# Tuning a nanobody against an EF-Tu-like domain

The target is a translation elongation factor EF-Tu-like domain-containing protein from Gammaproteobacteria, possibly a single domain of it. The site is a surface of strands and neighboring loops, mixing charged, aromatic and very small residues.

Target sequence: MLPEHREKILGVAEVREVFRSSKFGAAAGCMVVEGTIYRNKPIRVLRDDQVIFTGQLQSLRRYKEDVNEVRTGMECGLAVRGYDVEAGDKIEVFEIQEFARTI

Starting nanobody: QVQLVESGGGLVQAGGSLRLSCAASGSISSISSMGWYRQAPGKQRELVAAINSRGKLIYADSVKGRFTISRDNAKNTVYLQMNSLKPGDTAVYYCNLLQKVEDYFESYWGQGTQVTVSS

This is the structural model for those sequences.
């Protein structure tokens, strides 16, 4: 039996700095170190290589602009819905891949 | 805007030590992270170490226990003490500054300094 779904890692951002906002809680200054960060894909927060939160981004920005994606080697600003990020956290963006059974 | 000047690279025997410095000048925000990335030929650039405005330290697993990052906020200068160097540490080391300006972040890169560790 094939698994019903798999999680594919699409990108990783490293949180380098944090700013506290009354509107959103912690906002993070990040560097994208692998793949691509997508605004509308699910994310995991890792600390010391352990997943400590799973959810969604509240925002993803380049400079002053809201964007849909940020590629490796670029900085970005982001906020995580329902979780206050800390410097040293990693934001891992993934997608769920569903497989239909073949007879 | 912001200029980063790296120094301290060079050639060293395996097991030796080097100390890198990176001085930032220009319009530096009090909310900023400074750190070091490295890139060996044919490889992707990778984080080595970083320190943020509140003193939070970040190290790559491959350098923990051997490298120490520190920052002099008054001089906007970051240091990387590299001990027990291995040939695998050979790379161009780039200083990076990531800072908050108003409600967004900017980053800046140095030109890089070569570190070569001979066996």
């Amino acid at each position: 039996m094939l698994p019903e779904h798999r999680e594919k890692i699409l990108g990783v951002a490293e949180v380098r700095e944090v700013f506290r906002s009354s509107k959103f809680g912690a906002a993070a200054g990040c560097m994208v170190v692998e793949g691509t960060i997508y605004r509308n894909k699910p994310i995991r927060v890792l600390r010391d290589d352990q997943v400590i939160f799973t959810g969604q981004l509240q925002s993803l920005r380049r400079y002053k602009e809201d964007v849909n994606e940020v590629r490796t080697g670029m900085e970005c600003g982001l906020a995580v819905r329902g979780y206050d990020v800390e410097a040293g956290d990693k934001i891992e963006v993934f997608e769920i891949q569903e497989f239909a059974r073949t007879i | 805007q912001v200029q980063l000047v790296e120094s301290g690279g060079g050639l060293v025997q395996a097991g030796g030590s080097l100390r890198l410095s990176c001085a930032a000048s220009g319009s530096i925000s009090s909310i900023s992270s400074m750190g070091w990335y490295r890139q060996a030929p044919g490889k992707q650039r990778e984080l080595v170490a970083a320190i943020n405005s509140r003193g939070k330290l970040i190290y790559a697993d491959s350098v923990k226990g051997r490298f120490t990052i520190s920052r002099d906020n008054a001089k906007n200068t970051v240091y990387l003490q590299m001990n027990s160097l291995k040939p695998g540490d050979t790379a161009v080391y780039y200083c990076n500054l990531l800072q908050k300006v108003e409600d967004y972040f900017e980053s800046y890169w140095g030109q890089g300094t070569q570190v070569t560790v001979s066996s």

Every structure here is computed, and every verdict on binding comes from a prediction rather than a measurement. Numbering is sequential along each chain, not by an antibody scheme, and residues belong to the nanobody unless marked as the target's. Each mutant is compared with the parent sequence, the best design so far, which changes only where stated.

## 1. N96D and F105Y

In CDR3, N96 hydrogen-bonds to target R16, and F105 rests on target E17, A28 and G29. What do N96D and F105Y do?

Result: Predicted affinity is much lower, with no reliable binding arrangement. Aspartate might seem a natural partner for arginine, but either the new charge or the added hydroxyl may fit poorly.

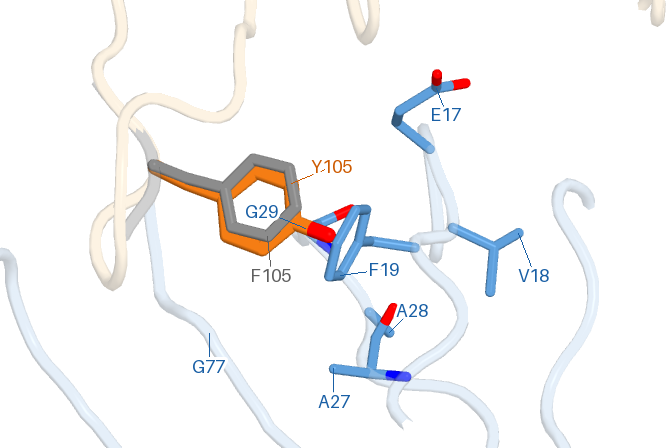
F105Y overlaid near target E17, A28 and G29, with the old side chain gray, the new orange and target residues blue. In every panel, a dashed line is a polar contact in that particular model; a bond that most other predictions lack is treated as absent in the text.

## 2. L98I and D103E

L98 contacts target R16, G29, C30, M31 and E75, while D103 forms a salt bridge with target R61. How do L98I and D103E fare?

Result: They are expected to hurt. The nanobody relocates, with I98 grazing target D49, Q50 and V51 and E103 meeting target K8 and I9. Both mutations preserve chemistry, so shape probably matters.

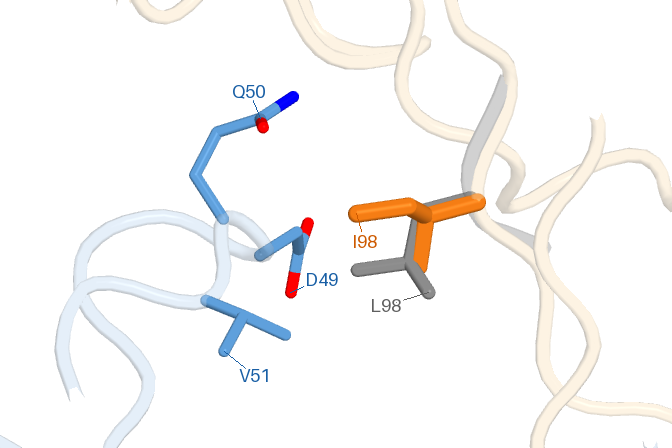
L98I overlaid beside target D49, Q50 and V51.

## 3. S32N and E102D

S32 in CDR1 grazes target E17, and E102 in CDR3 grazes target K64. What follows from S32N with E102D?

Result: The predicted effect is strongly negative, and no dependable complex emerges. Such light contacts do not explain why.

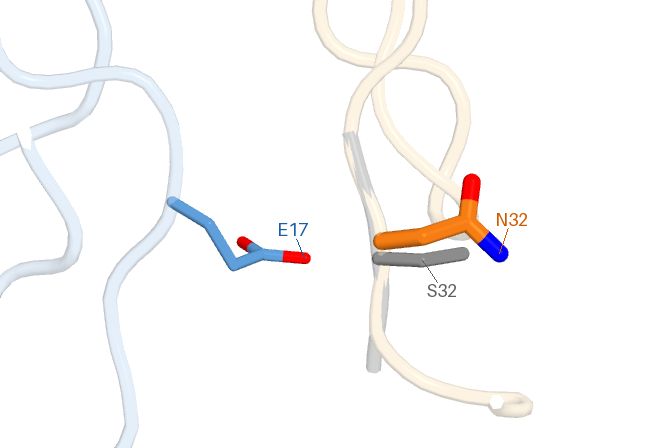
S32N beside target E17.

## 4. I58W and L98M

I58 in CDR2 lies against target G88, and L98 covers the patch around target C30. Do I58W and L98M suit these surfaces?

Result: They are predicted to diminish binding sharply, leaving the placement uncertain. Tryptophan may be too bulky so near the target's backbone.

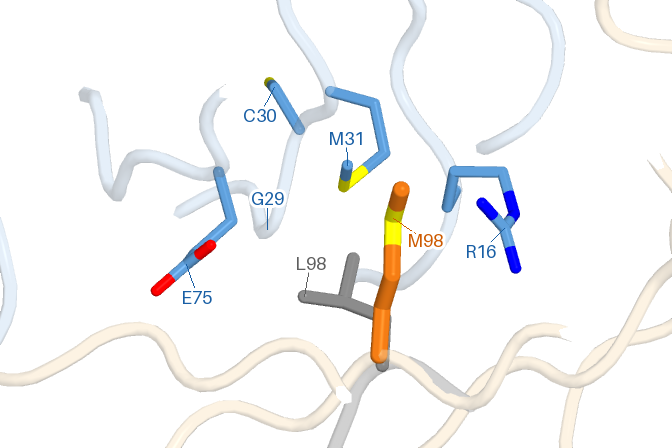
L98M overlaid near target R16, C30 and M31.

## 5. S53Y and E106Y

S53 hydrogen-bonds to target E17 through both backbone and side chain, and E106 leans on target Y63. What about S53Y and E106Y?

Result: Predicted affinity falls steeply, without a trustworthy pose. Tyrosine probably cannot reproduce serine's short-range bond, though either mutation could be responsible.

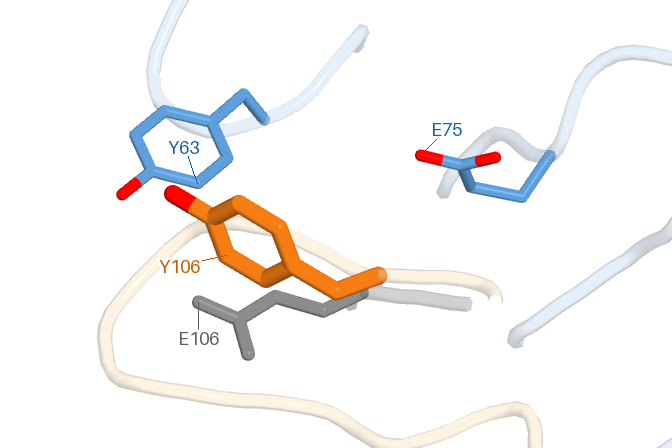
E106Y overlaid near target Y63 and E75.

## 6. S32N and K100Y

S32 brushes target E17, while K100 lies against target F19. How does the interface respond to S32N and K100Y?

Result: Predicted affinity is much higher, and this mutant becomes the parent sequence. N32 makes a backbone hydrogen bond to target E17, Y100 meets target F19, and F105 also reaches target A27. An aromatic ring plausibly suits phenylalanine better than lysine does, but the credit cannot be divided.

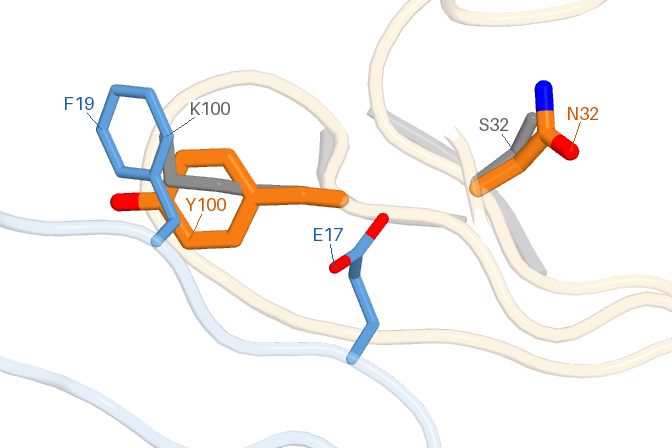
K100Y and S32N with target E17 and F19.

## 7. E102D and Y104G

E102 now has no consistent contact, and Y104 rests against target Y63 and K64. What comes of E102D with Y104G?

Result: The pair is predicted to boost binding and joins the parent sequence. G104 makes little contact and E106 leaves target Y63, but backbone hydrogen bonds now link D102 to target K64 and V101 to target Y63. Glycine's flexibility may let the loop settle closer.

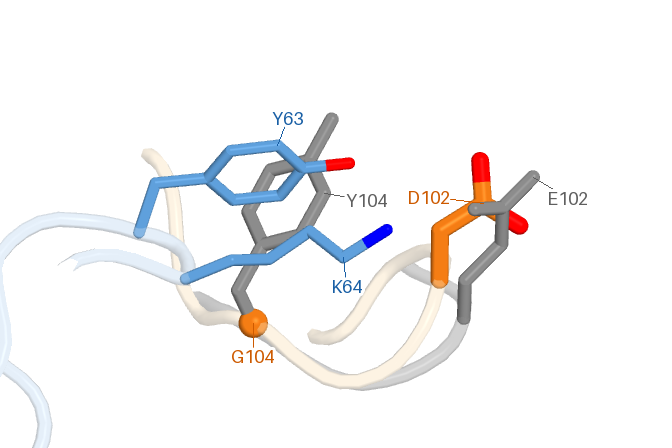
Y104G and E102D with target Y63 and K64.

## 8. N52F and F105Y

N52 hydrogen-bonds to target E17, and F105 covers target E17, A27, A28 and G29. What happens with N52F and F105Y?

Result: They are expected to hurt badly, and no convincing pose appears. Phenylalanine cannot supply asparagine's hydrogen bond, and either larger side chain may crowd the interface.

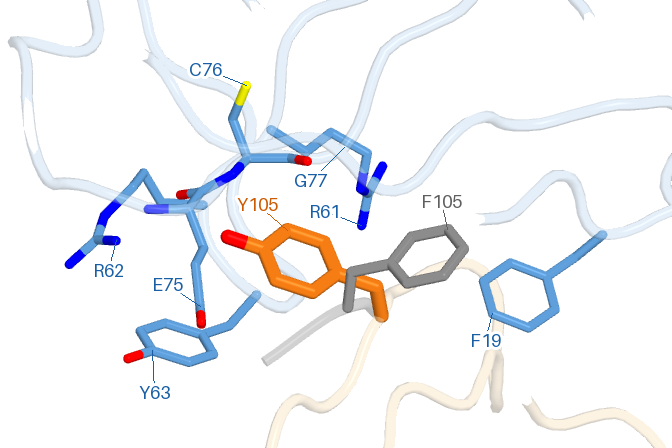
F105Y with target F19, R61, Y63 and E75.

## 9. I31H and G35S

I31 touches target E17 and F19, while G35 hardly reaches target R16. What is the effect of I31H and G35S?

Result: Predicted affinity is about the same, so the parent sequence stays. H31 keeps target F19 and S35 hydrogen-bonds to target R16, a gain perhaps offset by contacts lost at A50, N52 and S53.

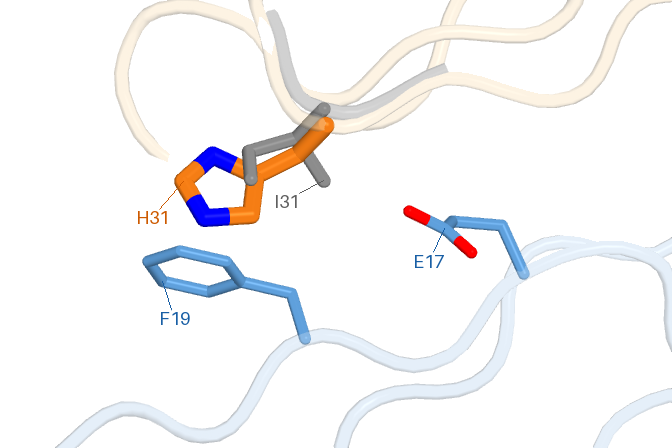
I31H beside target E17 and F19.

## 10. S33L and V101L

S33 holds target R16 with backbone and side-chain hydrogen bonds, and V101's backbone bonds to target Y63. How do S33L and V101L compare?

Result: The predicted effect is large and negative. The pose shifts and those bonds disappear, although L33 still touches target R16. Leucine may need more room than position 33 offers.

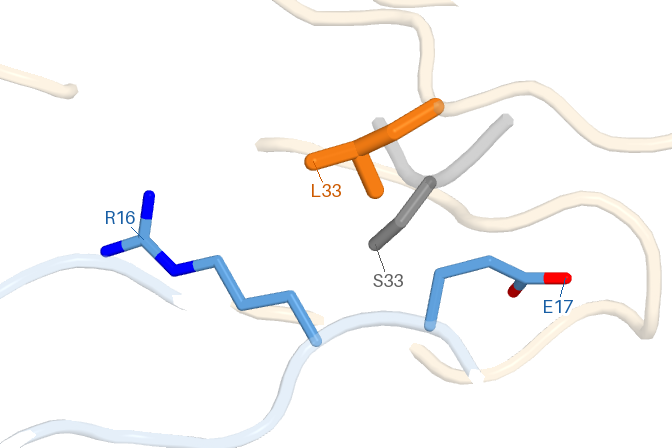
S33L beside target R16 and E17.

## 11. S33A and E106R

S33 bonds to target R16, while E106 skims target Y63 and E75. Where do S33A and E106R lead?

Result: The predicted effect is neutral, and neither is kept. A33 retains the backbone bond, suggesting that serine's hydroxyl is dispensable. R106 settles against target Y63, while V101 loses its bond there.

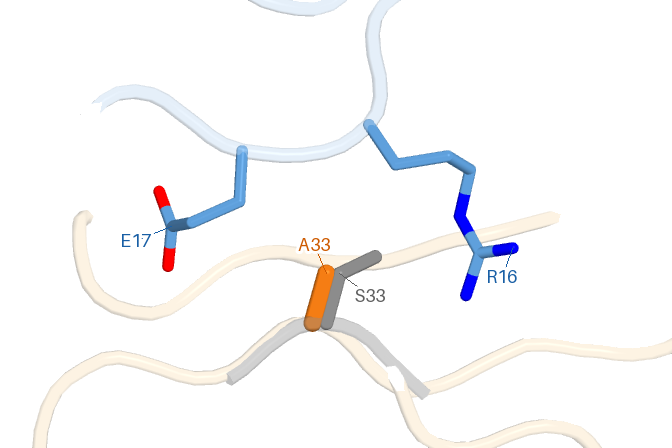
S33A beside target R16 and E17.

## 12. I58Y and V101T

I58 sits on target G88, and V101's backbone bonds to target Y63. What do I58Y and V101T bring?

Result: Predicted affinity is far lower. Y58 only grazes target G88, T101 has no lasting contact, and Y37, A50 and D103 each lose some packing. The ring may fit poorly, though threonine could also disturb CDR3.

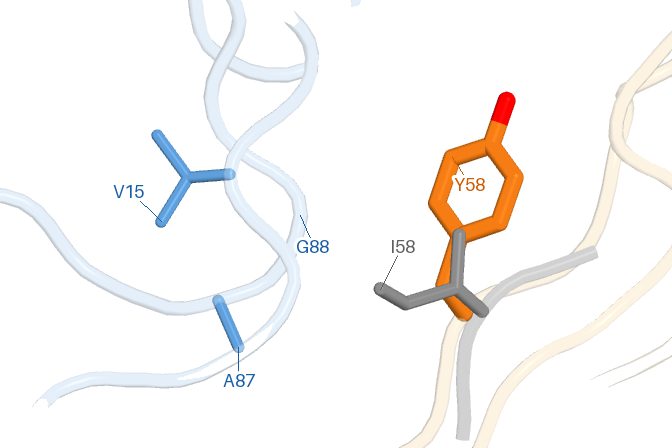
I58Y near target V15, A87 and G88.

## 13. S33E and F105M

S33 bonds to target R16, and F105 lies over target E17 and A27 to G29. How do S33E and F105M perform?

Result: They are predicted to diminish binding greatly. The nanobody docks elsewhere, E33 pairing with target R44 near the like-charged target E7, and M105 touching target P42, G55 and Q56. The original site may need a small residue at 33, a ring at 105, or both.

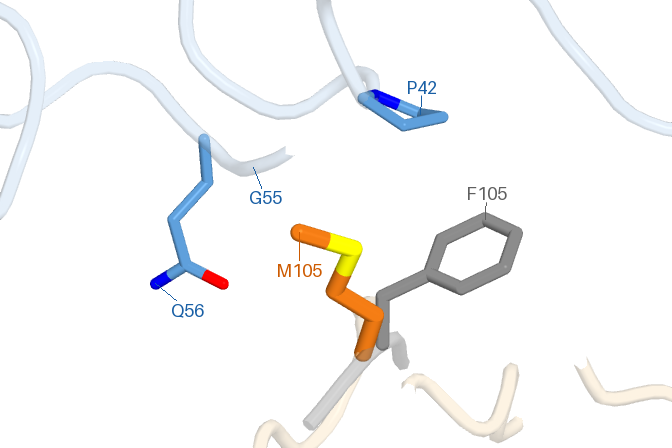
F105M overlaid near target P42, G55 and Q56.

## 14. R54D and D103I

R54 has no regular partner, while D103 forms a salt bridge with target K23 and touches target F24. What changes with R54D and D103I?

Result: Predicted affinity is lower. I103 contacts target R61 and K64, and D102 gains a salt bridge to target K64. However, D54 approaches the like-charged target E17, and S53 and V101 lose backbone bonds. Repulsion and the lost bonds probably outweigh the gains.

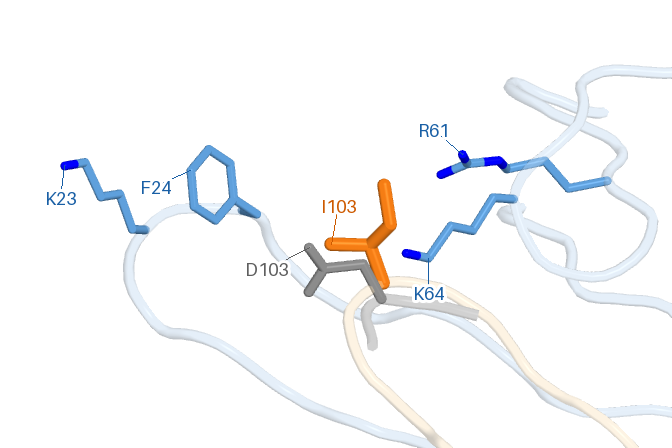
D103I with target K23, F24, R61 and K64.

## 15. S33Q and Y100G

S33 bonds to target R16, and Y100 rests on target F19. What should we expect from S33Q and Y100G?

Result: The predicted effect is strongly negative. In a shifted pose, Q33 bonds to the backbone of target R16, and G100 scarcely reaches target F19. Crowding at 33 and lost aromatic packing are both plausible causes.

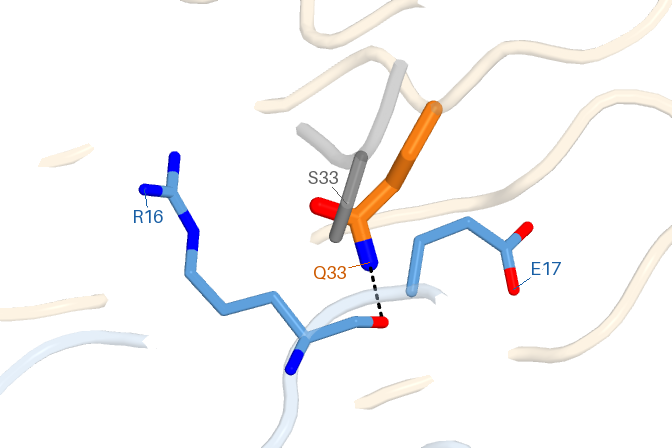
S33Q beside target R16 and E17.

## 16. S33Y and I58Y

S33 nestles against target R16, and I58 against target G88. How does the site take S33Y and I58Y?

Result: Predicted affinity drops sharply, with no credible pose. As in earlier mutants enlarging these positions, space seems limiting.

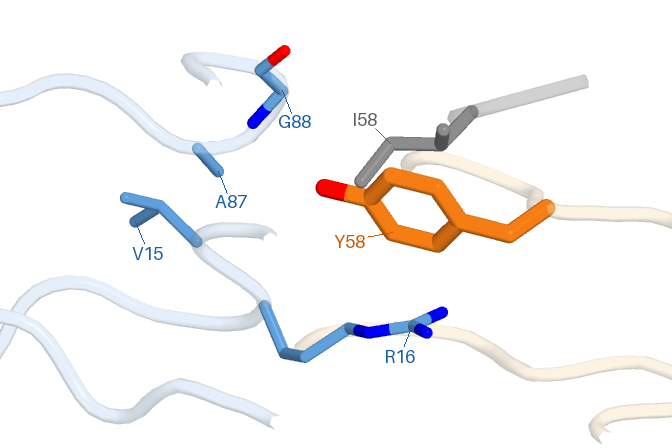
I58Y with target R16, A87 and G88.

## 17. I58Y and F105D

I58 contacts target G88, while F105 covers target E17 and A27 to G29. What does I58Y do alongside F105D?

Result: The pair is expected to hurt severely, and the complex cannot be placed reliably. Besides the bulk at 58, aspartate removes a nonpolar surface and may repel target E17.

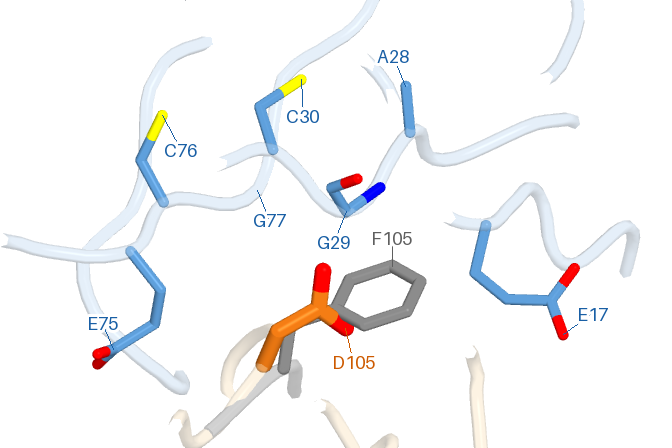
F105D overlaid near target E17, G29 and E75.

## 18. I31F and R54N

I31 touches target E17 and F19, whereas R54 has no stable contact. How do I31F and R54N turn out?

Result: Predicted binding is essentially unchanged, and the parent sequence stands. F31 keeps target F19 and N54 stays free, while S53 loses its backbone bond and D103 leaves target F24. Position 31 appears tolerant.

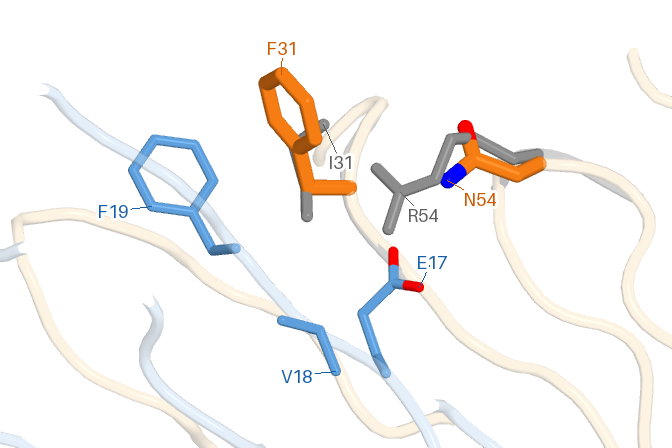
I31F and R54N with target E17, V18 and F19.

## 19. N52S and L98M

N52 hydrogen-bonds to target E17, and L98 contacts target R16, G29, C30 and E75. What follows from N52S and L98M?

Result: Predicted affinity holds roughly level, and neither is adopted. S52 loses the bond, and M98 trades target E75 for target M31. New hydrogen bonds from S33 to target R16 and from D103 to target R61 may compensate.

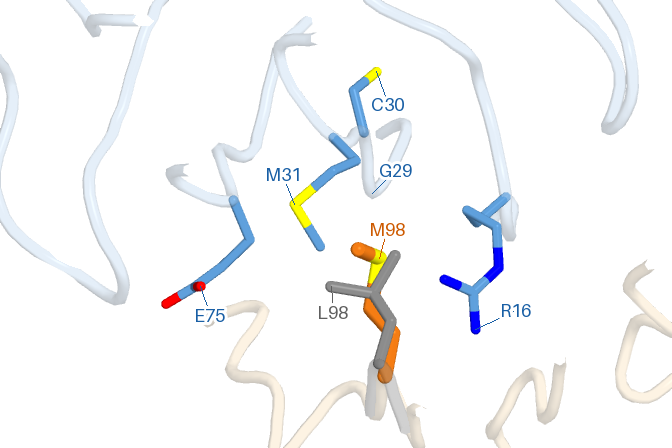
L98M with target R16, G29, C30, M31 and E75.

## What the predictions favor

The best design is mutant 7, carrying S32N, K100Y, E102D and Y104G, with much higher predicted affinity than the start.

Final sequence: QVQLVESGGGLVQAGGSLRLSCAASGSISSINSMGWYRQAPGKQRELVAAINSRGKLIYADSVKGRFTISRDNAKNTVYLQMNSLKPGDTAVYYCNLLQYVDDGFESYWGQGTQVTVSS

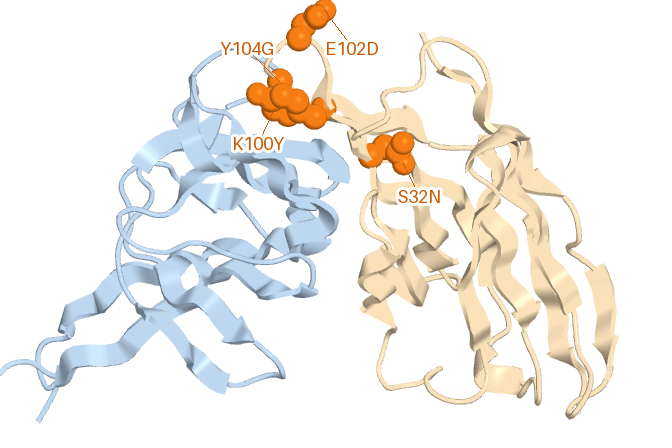
The final complex, with the target pale blue, the nanobody pale orange and the mutated side chains as orange spheres.

The predictions favor a snug fit around target R16, hydrogen-bonded by S33, Y37 and N96, and compact polar residues at 32, 52 and 53 facing target E17. Position 33 does best small, as serine or alanine. Nonpolar packing comes from isoleucine at 58, leucine or methionine at 98 and phenylalanine at 105, while position 31 accepts several shapes against target F19.

In CDR3, they favor tyrosine at 100 against target F19, aspartate at 103 near the target's basic residues, and D102 with G104 in a loop whose backbone reaches target Y63 and K64. Context matters: S32N and E102D are predicted to hurt as a pair on the starting sequence, yet both belong to the final design.

Because mutations come in pairs, individual blame is inferred. The pattern argues against larger residues at 33, aromatic rings at 52, 53 or 58, replacing F105, and adding negative charge near target E17.